Interviewer: What chemical problem does this site pose? The target is a YwqK family antitoxin, from a toxin-antitoxin system of a Flavobacteriaceae bacterium, and the binder is a nanobody.

Designer: The site is two surfaces in one. Greasy phenylalanine and isoleucine side chains lie on its strands, with arginine, lysine and glutamate close by. A binder has to bury oily side chains on the first and match charges on the second, without placing either kind where the other belongs.

Interviewer: Here are the two chains, each numbered sequentially from its first residue.

Target: MGKKEGDFIGYFSNGDHNFIFQFTDGEYNGTNKIWTKNGILIEESNFKNGYEDGAQKRWYNNGKVKSNYIIKNNRRYGLLGTQNCVNVSKKSGYL

Starting nanobody: QVQLQESGGGLVQPGGSLRLSCAASGFTLSDYSMGWFRQAPGKEREFVAASASIGGRTNYADSVKGRFTISTDNAKNTVYLQMNSLNSGDTAVYYCAAELPSILPRMGAEEYDYWGQGTQVTVSS

Computed backbone of the complex, before any changes:
Amino acid sequence: MGKKEGDFIGYFSNGDHNFIFQFTDGEYNGTNKIWTKNGILIEESNFKNGYEDGAQKRWYNNGKVKSNYIIKNNRRYGLLGTQNCVNVSKKSGYL
Amino acid sequence: QVQLQESGGGLVQPGGSLRLSCAASGFTLSDYSMGWFRQAPGKEREFVAASASIGGRTNYADSVKGRFTISTDNAKNTVYLQMNSLNSGDTAVYYCAAELPSILPRMGAEEYDYWGQGTQVTVSS
């Protein structure tokens, strides 16, 4: 049994793409994409040898950005890399 | 209407086991990534376990790894948390959570869009 290699594509029952994953030697390697049943792209992520590497983007079902960061040498840069989150600390109306 | 309902909490002695259930309604469980979180009195809500819906990867907090197992039963639209070798540090309200599919099991509570109301687990001698 060989390890996963190249593109692996999943489909919804209507034939639209569910996901496209890229593998090398059984590990995620390359660009991965995930869509909802409604055709909304919700994840575009990049991996090298099973680890996040490069741009990582995720969206809510309405198209708004959920996360948008870059991984270099296993470190995050961008929205999550600025954990100072001062603009979210006082949305007190949620609690 | 999306709903998550936890059950299976209770009082248990140290070293004991419990299985928590989280029944989903208003959506198909397999279309979502699932997580378990917990919150002890006076502490922040913390990650326990998560399962990515696509790719099948799981992740666990270090404090529960080897003792807790997340699993799903798609026919019952239910996610489980099997908790073994419980100790007093596991006393908390446990919450089930769901998010849109992700390739990684996400650890941050802010990643999750839907939450249950919680079930109390108390470990005491």

Designer: Every verdict on binding here is a prediction that rests on how favorable a modelled interface looks; the structures are computed too, and nothing is measured. The starting nanobody is the first template, and a variant replaces it only if it is predicted to bind better.

Interviewer: Take the D31K variant. Does binding to the target drop?

Designer: Asp31, in CDR1, forms a salt bridge with the target's Lys37. Yes, predicted binding drops, so the template stays. Lys31 has no steady contact with the target, and binder Ser102 loses its hydrogen bond to target Glu43. The likely reason is charge: lysine facing lysine repels where aspartate attracts.

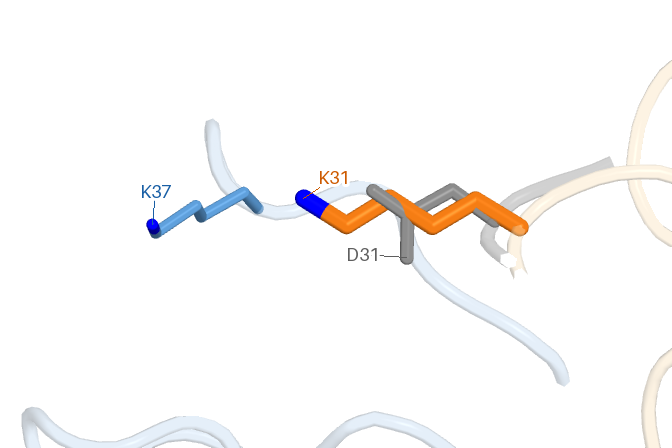
Close-up of D31K, with the old side chain in gray, the new one in orange and the target's Lys37 in blue. Each close-up shows one of several predicted models, with close polar atoms joined by dashes; only those that persist from model to model count as bonds in the text.

Interviewer: Next is P101A. What does it do to target engagement?

Designer: Pro101, in CDR3, packs against the target's Ile42. Probably no change in engagement, so the template stays. Ala101 makes only light contact with Ile34, Ile42 and Glu43. Elsewhere, binder Arg57 gains a hydrogen bond to target Ser92, and binder Leu104 packs on that same serine. These gains may offset the smaller side chain's weaker packing.

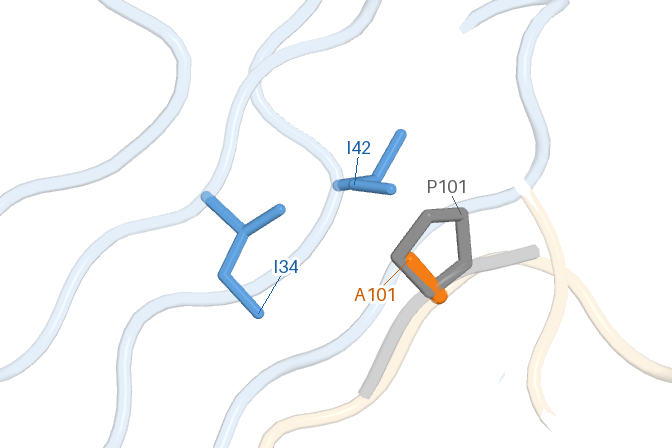
Close-up of P101A beside the target's Ile34 and Ile42.

Interviewer: Now I54Q. Describe the binding consequence.

Designer: Ile54, in CDR2, packs on the target's Phe19, Phe21 and Ile34. Decline, by the prediction, and the template stays. Gln54 keeps only Phe21, and binder Arg106 loses its salt bridge with target Glu43. A polar side chain is probably a poor match for such an oily patch.

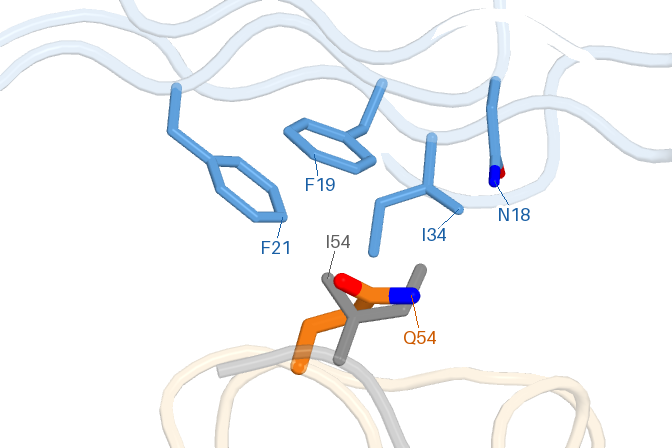
Close-up of I54Q beside the target's Asn18, Phe19, Phe21 and Ile34.

Interviewer: With L100F, is binding lower or higher?

Designer: Leu100, in CDR3, packs on the target's Ile42, Tyr60 and Asn61. Much lower, by the prediction, and the template stays. The model cannot place this complex with confidence, so its contacts explain nothing. Perhaps the bulkier ring does not fit, but that is a guess.

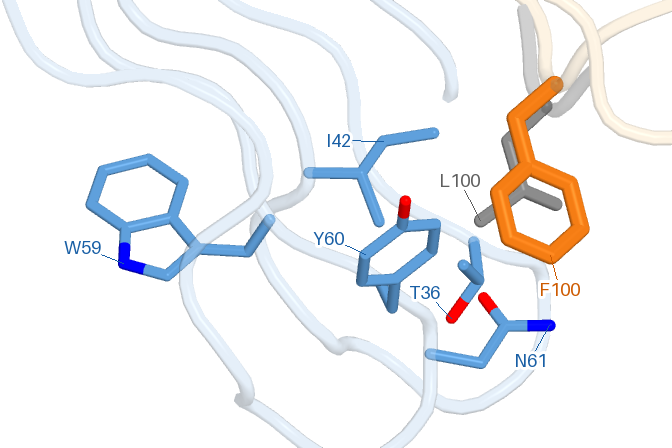
Close-up of L100F beside the target's Thr36, Ile42, Trp59, Tyr60 and Asn61.

Interviewer: Three edits together now, D31E/P101I/L104N. What is the expected binding outcome?

Designer: In the template, Asp31 pairs with target Lys37, Pro101 packs on Ile42, and Leu104 packs on Phe47 and Glu52. Probably diminished binding, so the template stays. Glu31 rests on Lys37 without the salt bridge, Ile101 makes only slight contact, and Asn104 moves to Ser92. Several new hydrogen bonds form, but Ser102 and Arg106 both lose their links to target Glu43. Trading an oily leucine for a polar asparagine may hurt, though the three edits cannot be separated.

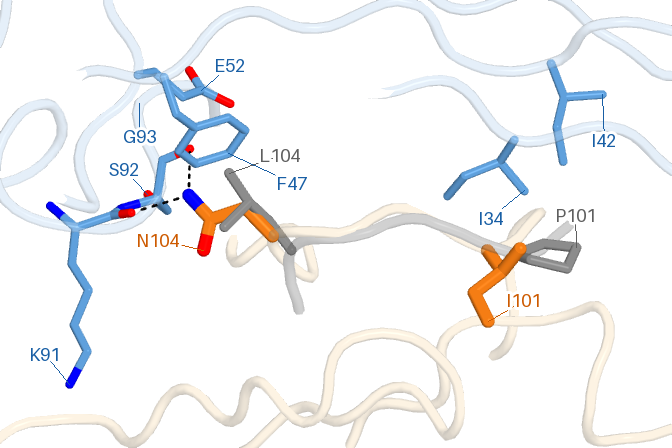
Close-up of L104N and P101I beside the target's Ile34, Ile42, Phe47, Glu52, Lys91, Ser92 and Gly93.

Interviewer: And P101A/S102A/R106P: does binding drop?

Designer: Pro101 packs on target Ile42, Ser102 hydrogen-bonds to Glu43, and Arg106 pairs with Glu43 while lying against Arg58. Yes, it is predicted to drop, and the template stays. Both alanines touch the target only lightly and Pro106 has no steady contact. Binder Glu99 and Glu111 also lose their salt bridges with target Arg58. P101A alone changes little, so the loss probably involves S102A, R106P or the combination; proline cannot replace arginine's charge.

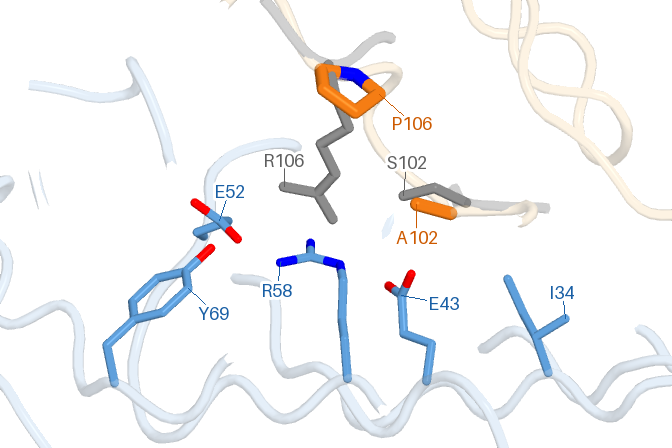
Close-up of R106P and S102A beside the target's Ile34, Glu43, Glu52, Arg58 and Tyr69.

Interviewer: Consider I103V. What is the consequence for engagement?

Designer: Ile103, in CDR3, packs on the target's Phe21, Tyr28, Asn32, Glu43 and Phe47, and its backbone hydrogen-bonds to Glu43. Probably stronger engagement, so this variant becomes the template. Val103 keeps all of those contacts and adds Ile34. The slightly smaller oily side chain may simply fit better.

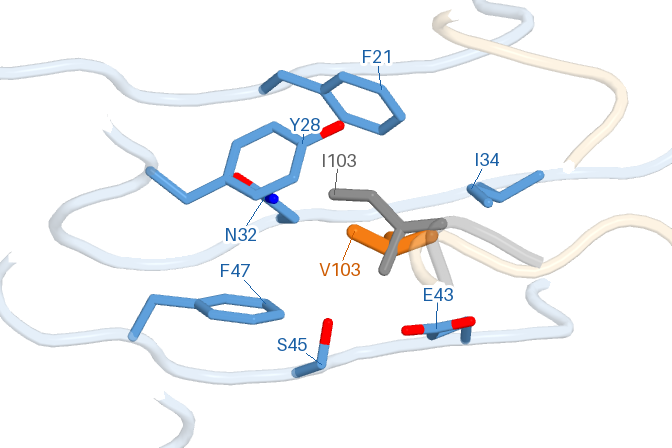
Close-up of I103V beside the target's Phe21, Tyr28, Asn32, Ile34, Glu43, Ser45 and Phe47.

Interviewer: On that template, D31Q/G108I/D113I. A verdict on the binding consequence?

Designer: Asp31 pairs with target Lys37, Asp113 pairs with Lys66, and Gly108 has no steady contact. Decline, as predicted, and the template stays. Gln31 and Ile108 have no steady contact, and Ile113 just grazes Lys66. The pose shifts, and Val103 loses its packing on Ile34 and Glu43. Two acids facing lysines are gone, which probably matters, but the edits come as a set.

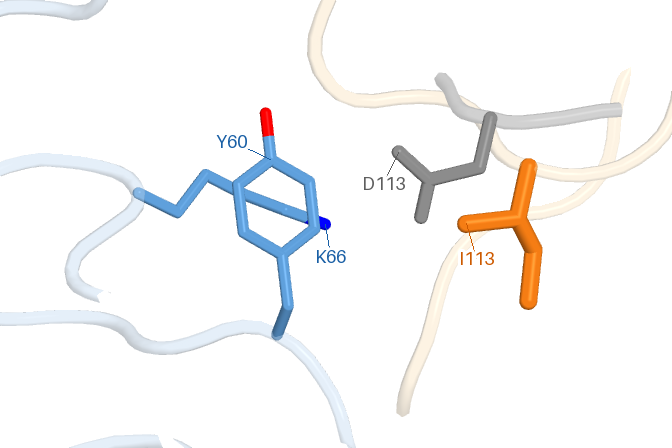
Close-up of D113I beside the target's Tyr60 and Lys66.

Interviewer: After E111D, is binding lower or higher?

Designer: Glu111, in CDR3, forms a salt bridge with target Arg58, and its backbone hydrogen-bonds to Lys66. Neither; predicted binding is essentially the same, and the template stays. Asp111 keeps both contacts, presumably because it carries the same charge on a shorter side chain.

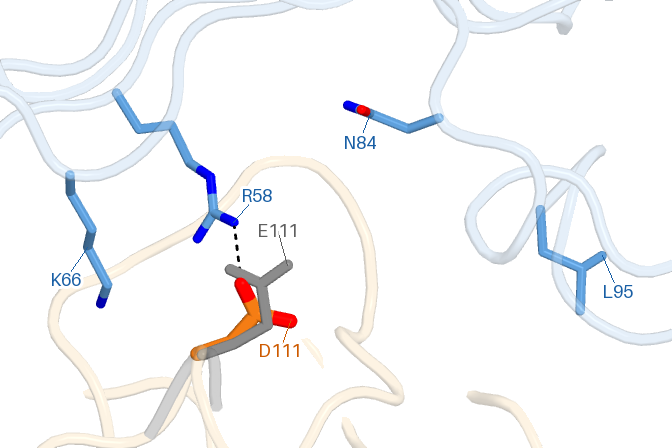
Close-up of E111D beside the target's Arg58, Lys66, Asn84 and Leu95.

Interviewer: What is the expected outcome of G55I?

Designer: Gly55, in CDR2, has no steady contact with the target. Probably unchanged binding, so the template stays. Ile55 does pack on target Phe8 and Phe21, and the backbone of Val103 gains a hydrogen bond to Tyr28. However, Pro101 loses its packing on Ile42, which may cancel the gain.

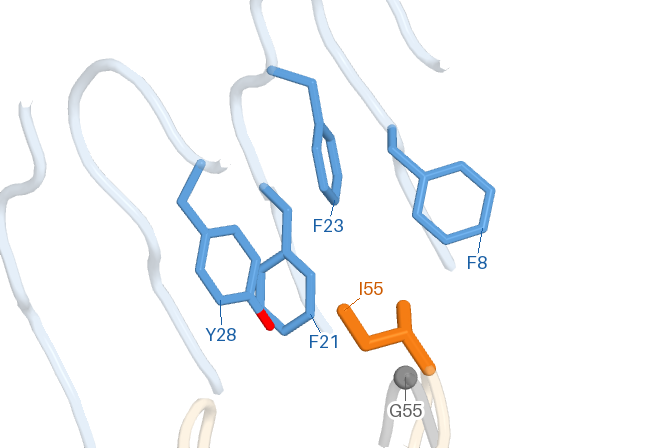
Close-up of G55I beside the target's Phe8, Phe21, Phe23 and Tyr28.

Interviewer: Judge L100N/S102D/E110D: does binding drop?

Designer: Leu100 packs on target Ile42, Tyr60 and Asn61; Ser102 lightly touches Ile34, Glu43 and Arg58; Glu110 has no steady contact. Yes, it is predicted to drop sharply, and the template stays. Asn100 keeps Ile42 and hydrogen-bonds to Asn61, but no longer packs on Tyr60. Asp102 pairs with Arg58 yet sits near the like-charged Glu43, and the pose shifts. Losing leucine's oily surface may contribute, though no single edit can be blamed.

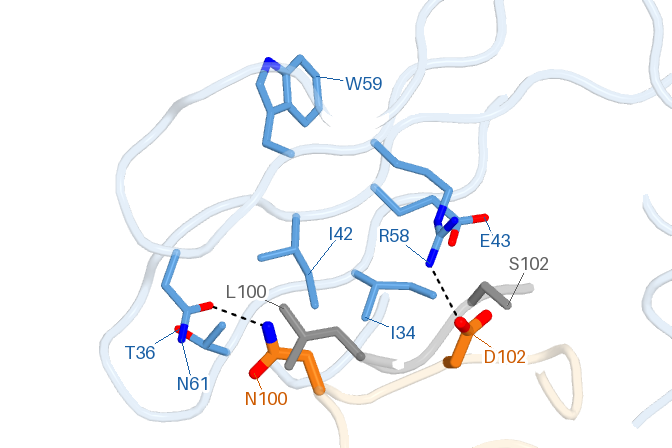
Close-up of L100N and S102D beside the target's Ile34, Thr36, Ile42, Glu43, Arg58, Trp59 and Asn61.

Interviewer: Then I54W/R106Y/D113M. What happens to engagement?

Designer: Ile54 packs on target Phe19, Phe21 and Ile34; Arg106 pairs with Glu43 and Glu52 and lies on Arg58; Asp113 pairs with Lys66. Probably weaker engagement, so the template stays. Trp54 keeps its oily contacts and adds Asn18. Tyr106 still packs on Arg58 and Met113 packs on Tyr60, but both are uncharged, so their salt bridges vanish. That is the likelier cost, though the edits are not tested apart.

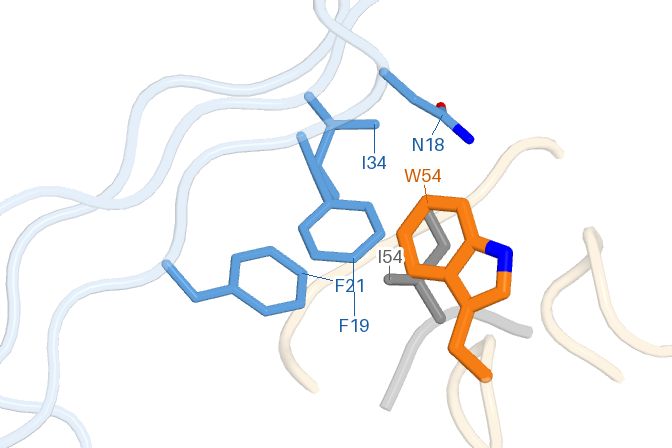
Close-up of I54W beside the target's Asn18, Phe19, Phe21 and Ile34.

Interviewer: S102L?

Designer: Ser102 makes light contact with target Ile34, Glu43 and Arg58. Decline, and a large one by the prediction; the template stays. Leu102 packs on Arg58, while Glu99 loses its salt bridge with that arginine and Arg106 loses its pairing with Glu43. A bulky, oily side chain probably disturbs this charged neighborhood.

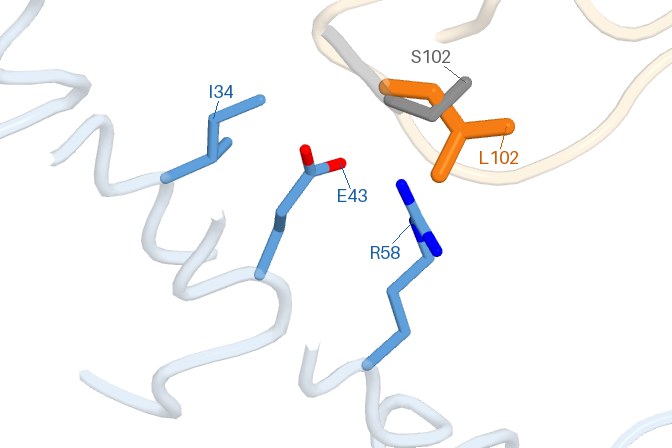
Close-up of S102L beside the target's Ile34, Glu43 and Arg58.

Interviewer: Is binding lower or higher after E110V?

Designer: Glu110 has no steady contact with the target. Neither; the prediction is about level, and the template stays. Val110 only brushes target Tyr60, although the pose shifts somewhat. With so little contact before or after, a small effect is unsurprising.

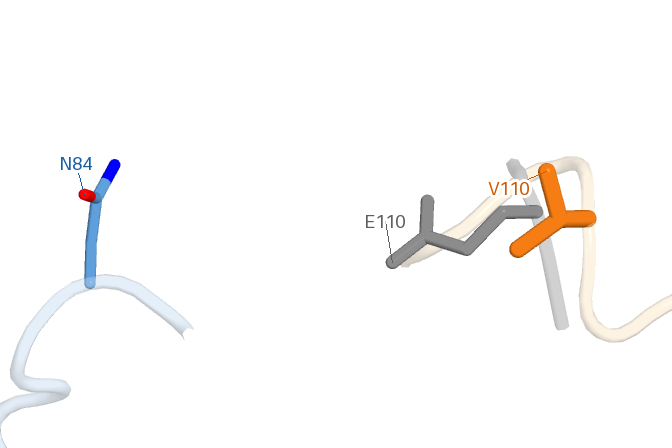
Close-up of E110V beside the target's Asn84.

Interviewer: S102D on its own: what outcome is expected?

Designer: Ser102 lightly touches target Ile34, Glu43 and Arg58. Probably diminished binding, so the template stays. Asp102 gains a salt bridge with Arg58 but lies close to Glu43, and Arg106 loses its own salt bridge with Glu43. Repulsion between the two acids probably outweighs the new pairing.

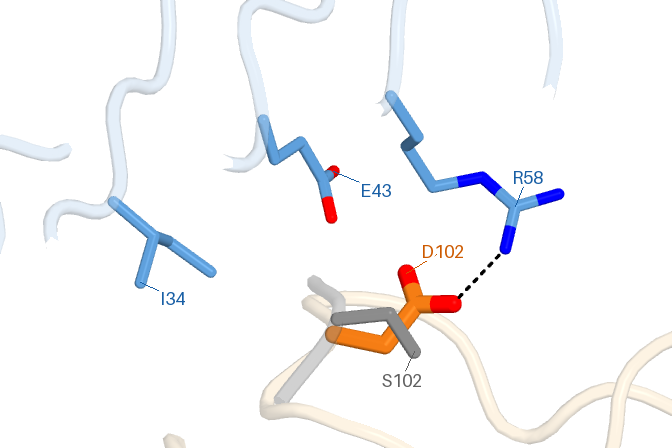
Close-up of S102D beside the target's Ile34, Glu43 and Arg58.

Interviewer: Now A52M/E99M/E111D. Does binding drop?

Designer: Ala52 has no steady contact, Glu99 pairs with target Arg58 and Lys66, and Glu111 pairs with Arg58 while its backbone bonds to Lys66. No, it is predicted to climb, and this variant becomes the template. Met52 still has no steady contact, Met99 touches Arg58 and Lys66 only lightly, and Asp111 keeps both of its contacts. Arg57 even loses its packing on Tyr28. The contacts do not explain the gain. E111D alone is neutral on the same template, so the benefit probably needs A52M, E99M or the combination.

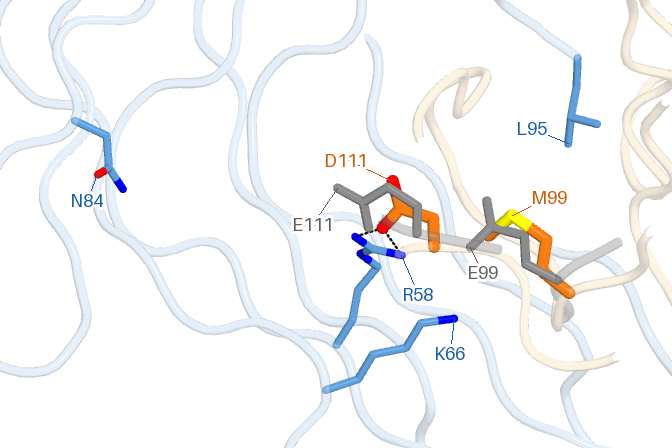
Close-up of E111D and E99M beside the target's Arg58, Lys66, Asn84 and Leu95.

Interviewer: And S102V/V103I/L104M. What is the consequence for engagement?

Designer: Ser102 hydrogen-bonds to target Glu43. Val103 packs on Phe21, Tyr28, Asn32, Ile34, Glu43 and Phe47, with a backbone bond to Glu43. Leu104 packs on Phe47, Glu52 and Ser92. Probably much weaker engagement, so the template stays. Val102 makes only light contact, Ile103 loses Ile34, and Met104 keeps Phe47 but swaps the rest for Leu95. Asp111 also loses its salt bridge with Arg58. Valine cannot replace serine's polar link to Glu43, which may be part of the cost, but the edits are not separated.

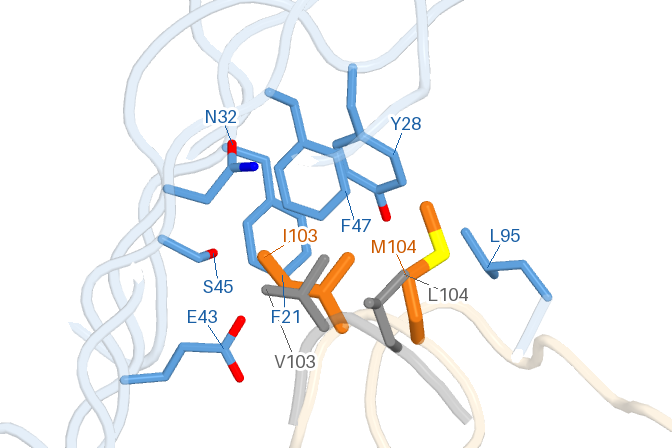
Close-up of V103I and L104M beside the target's Phe21, Tyr28, Asn32, Glu43, Ser45, Phe47 and Leu95.

Interviewer: So which design stands as the overall best?

Designer: The template carrying I103V and A52M/E99M/E111D. It is predicted to bind far better than the starting nanobody, through a confidently modelled interface.

Best design: QVQLQESGGGLVQPGGSLRLSCAASGFTLSDYSMGWFRQAPGKEREFVAASMSIGGRTNYADSVKGRFTISTDNAKNTVYLQMNSLNSGDTAVYYCAAMLPSVLPRMGAEDYDYWGQGTQVTVSS

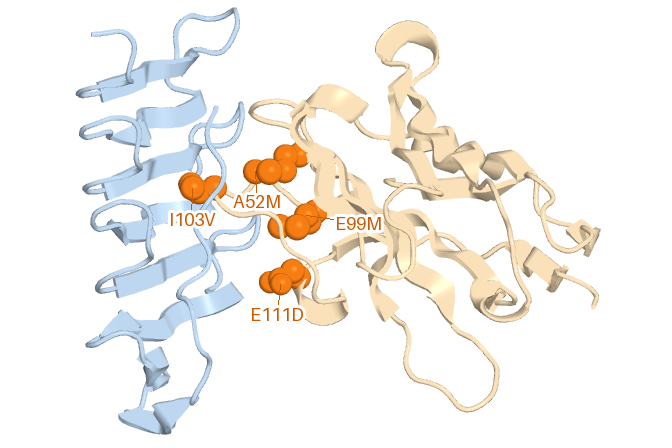
The whole complex, with the target in pale blue, the binder in pale orange and the side chains that differ from the start as orange spheres.

Interviewer: What does this target want from a binder?

Designer: The predictions favor oily side chains over the strand patch. At 103, valine does better than isoleucine. At 54, isoleucine suits the phenylalanines and glutamine does not; tryptophan is tried only alongside other edits. At 100, keep leucine: phenylalanine is much worse, and asparagine fails in company. Leucine at 104 looks worth keeping, though its replacements are never tested alone.

Around the edge, charge matters. Aspartate at 31 suits target Lys37, and lysine there is a poor choice. An acid at 111 suits Arg58, whether glutamate or aspartate. Aspartate at 113 and arginine at 106 make sensible charge pairs, but the evidence comes only from combined edits. An acid at 99 is evidently not essential, since methionine appears in the best design.

Position 102 favors small, polar serine. Leucine is much worse there, and aspartate also loses ground beside Glu43. Positions 55 and 110 tolerate the single edits tried, as does 101 with alanine. Above all, avoid oily bulk or a misplaced charge between Glu43 and Arg58, and don't count contacts alone: some variants gain them and are still predicted to bind no better.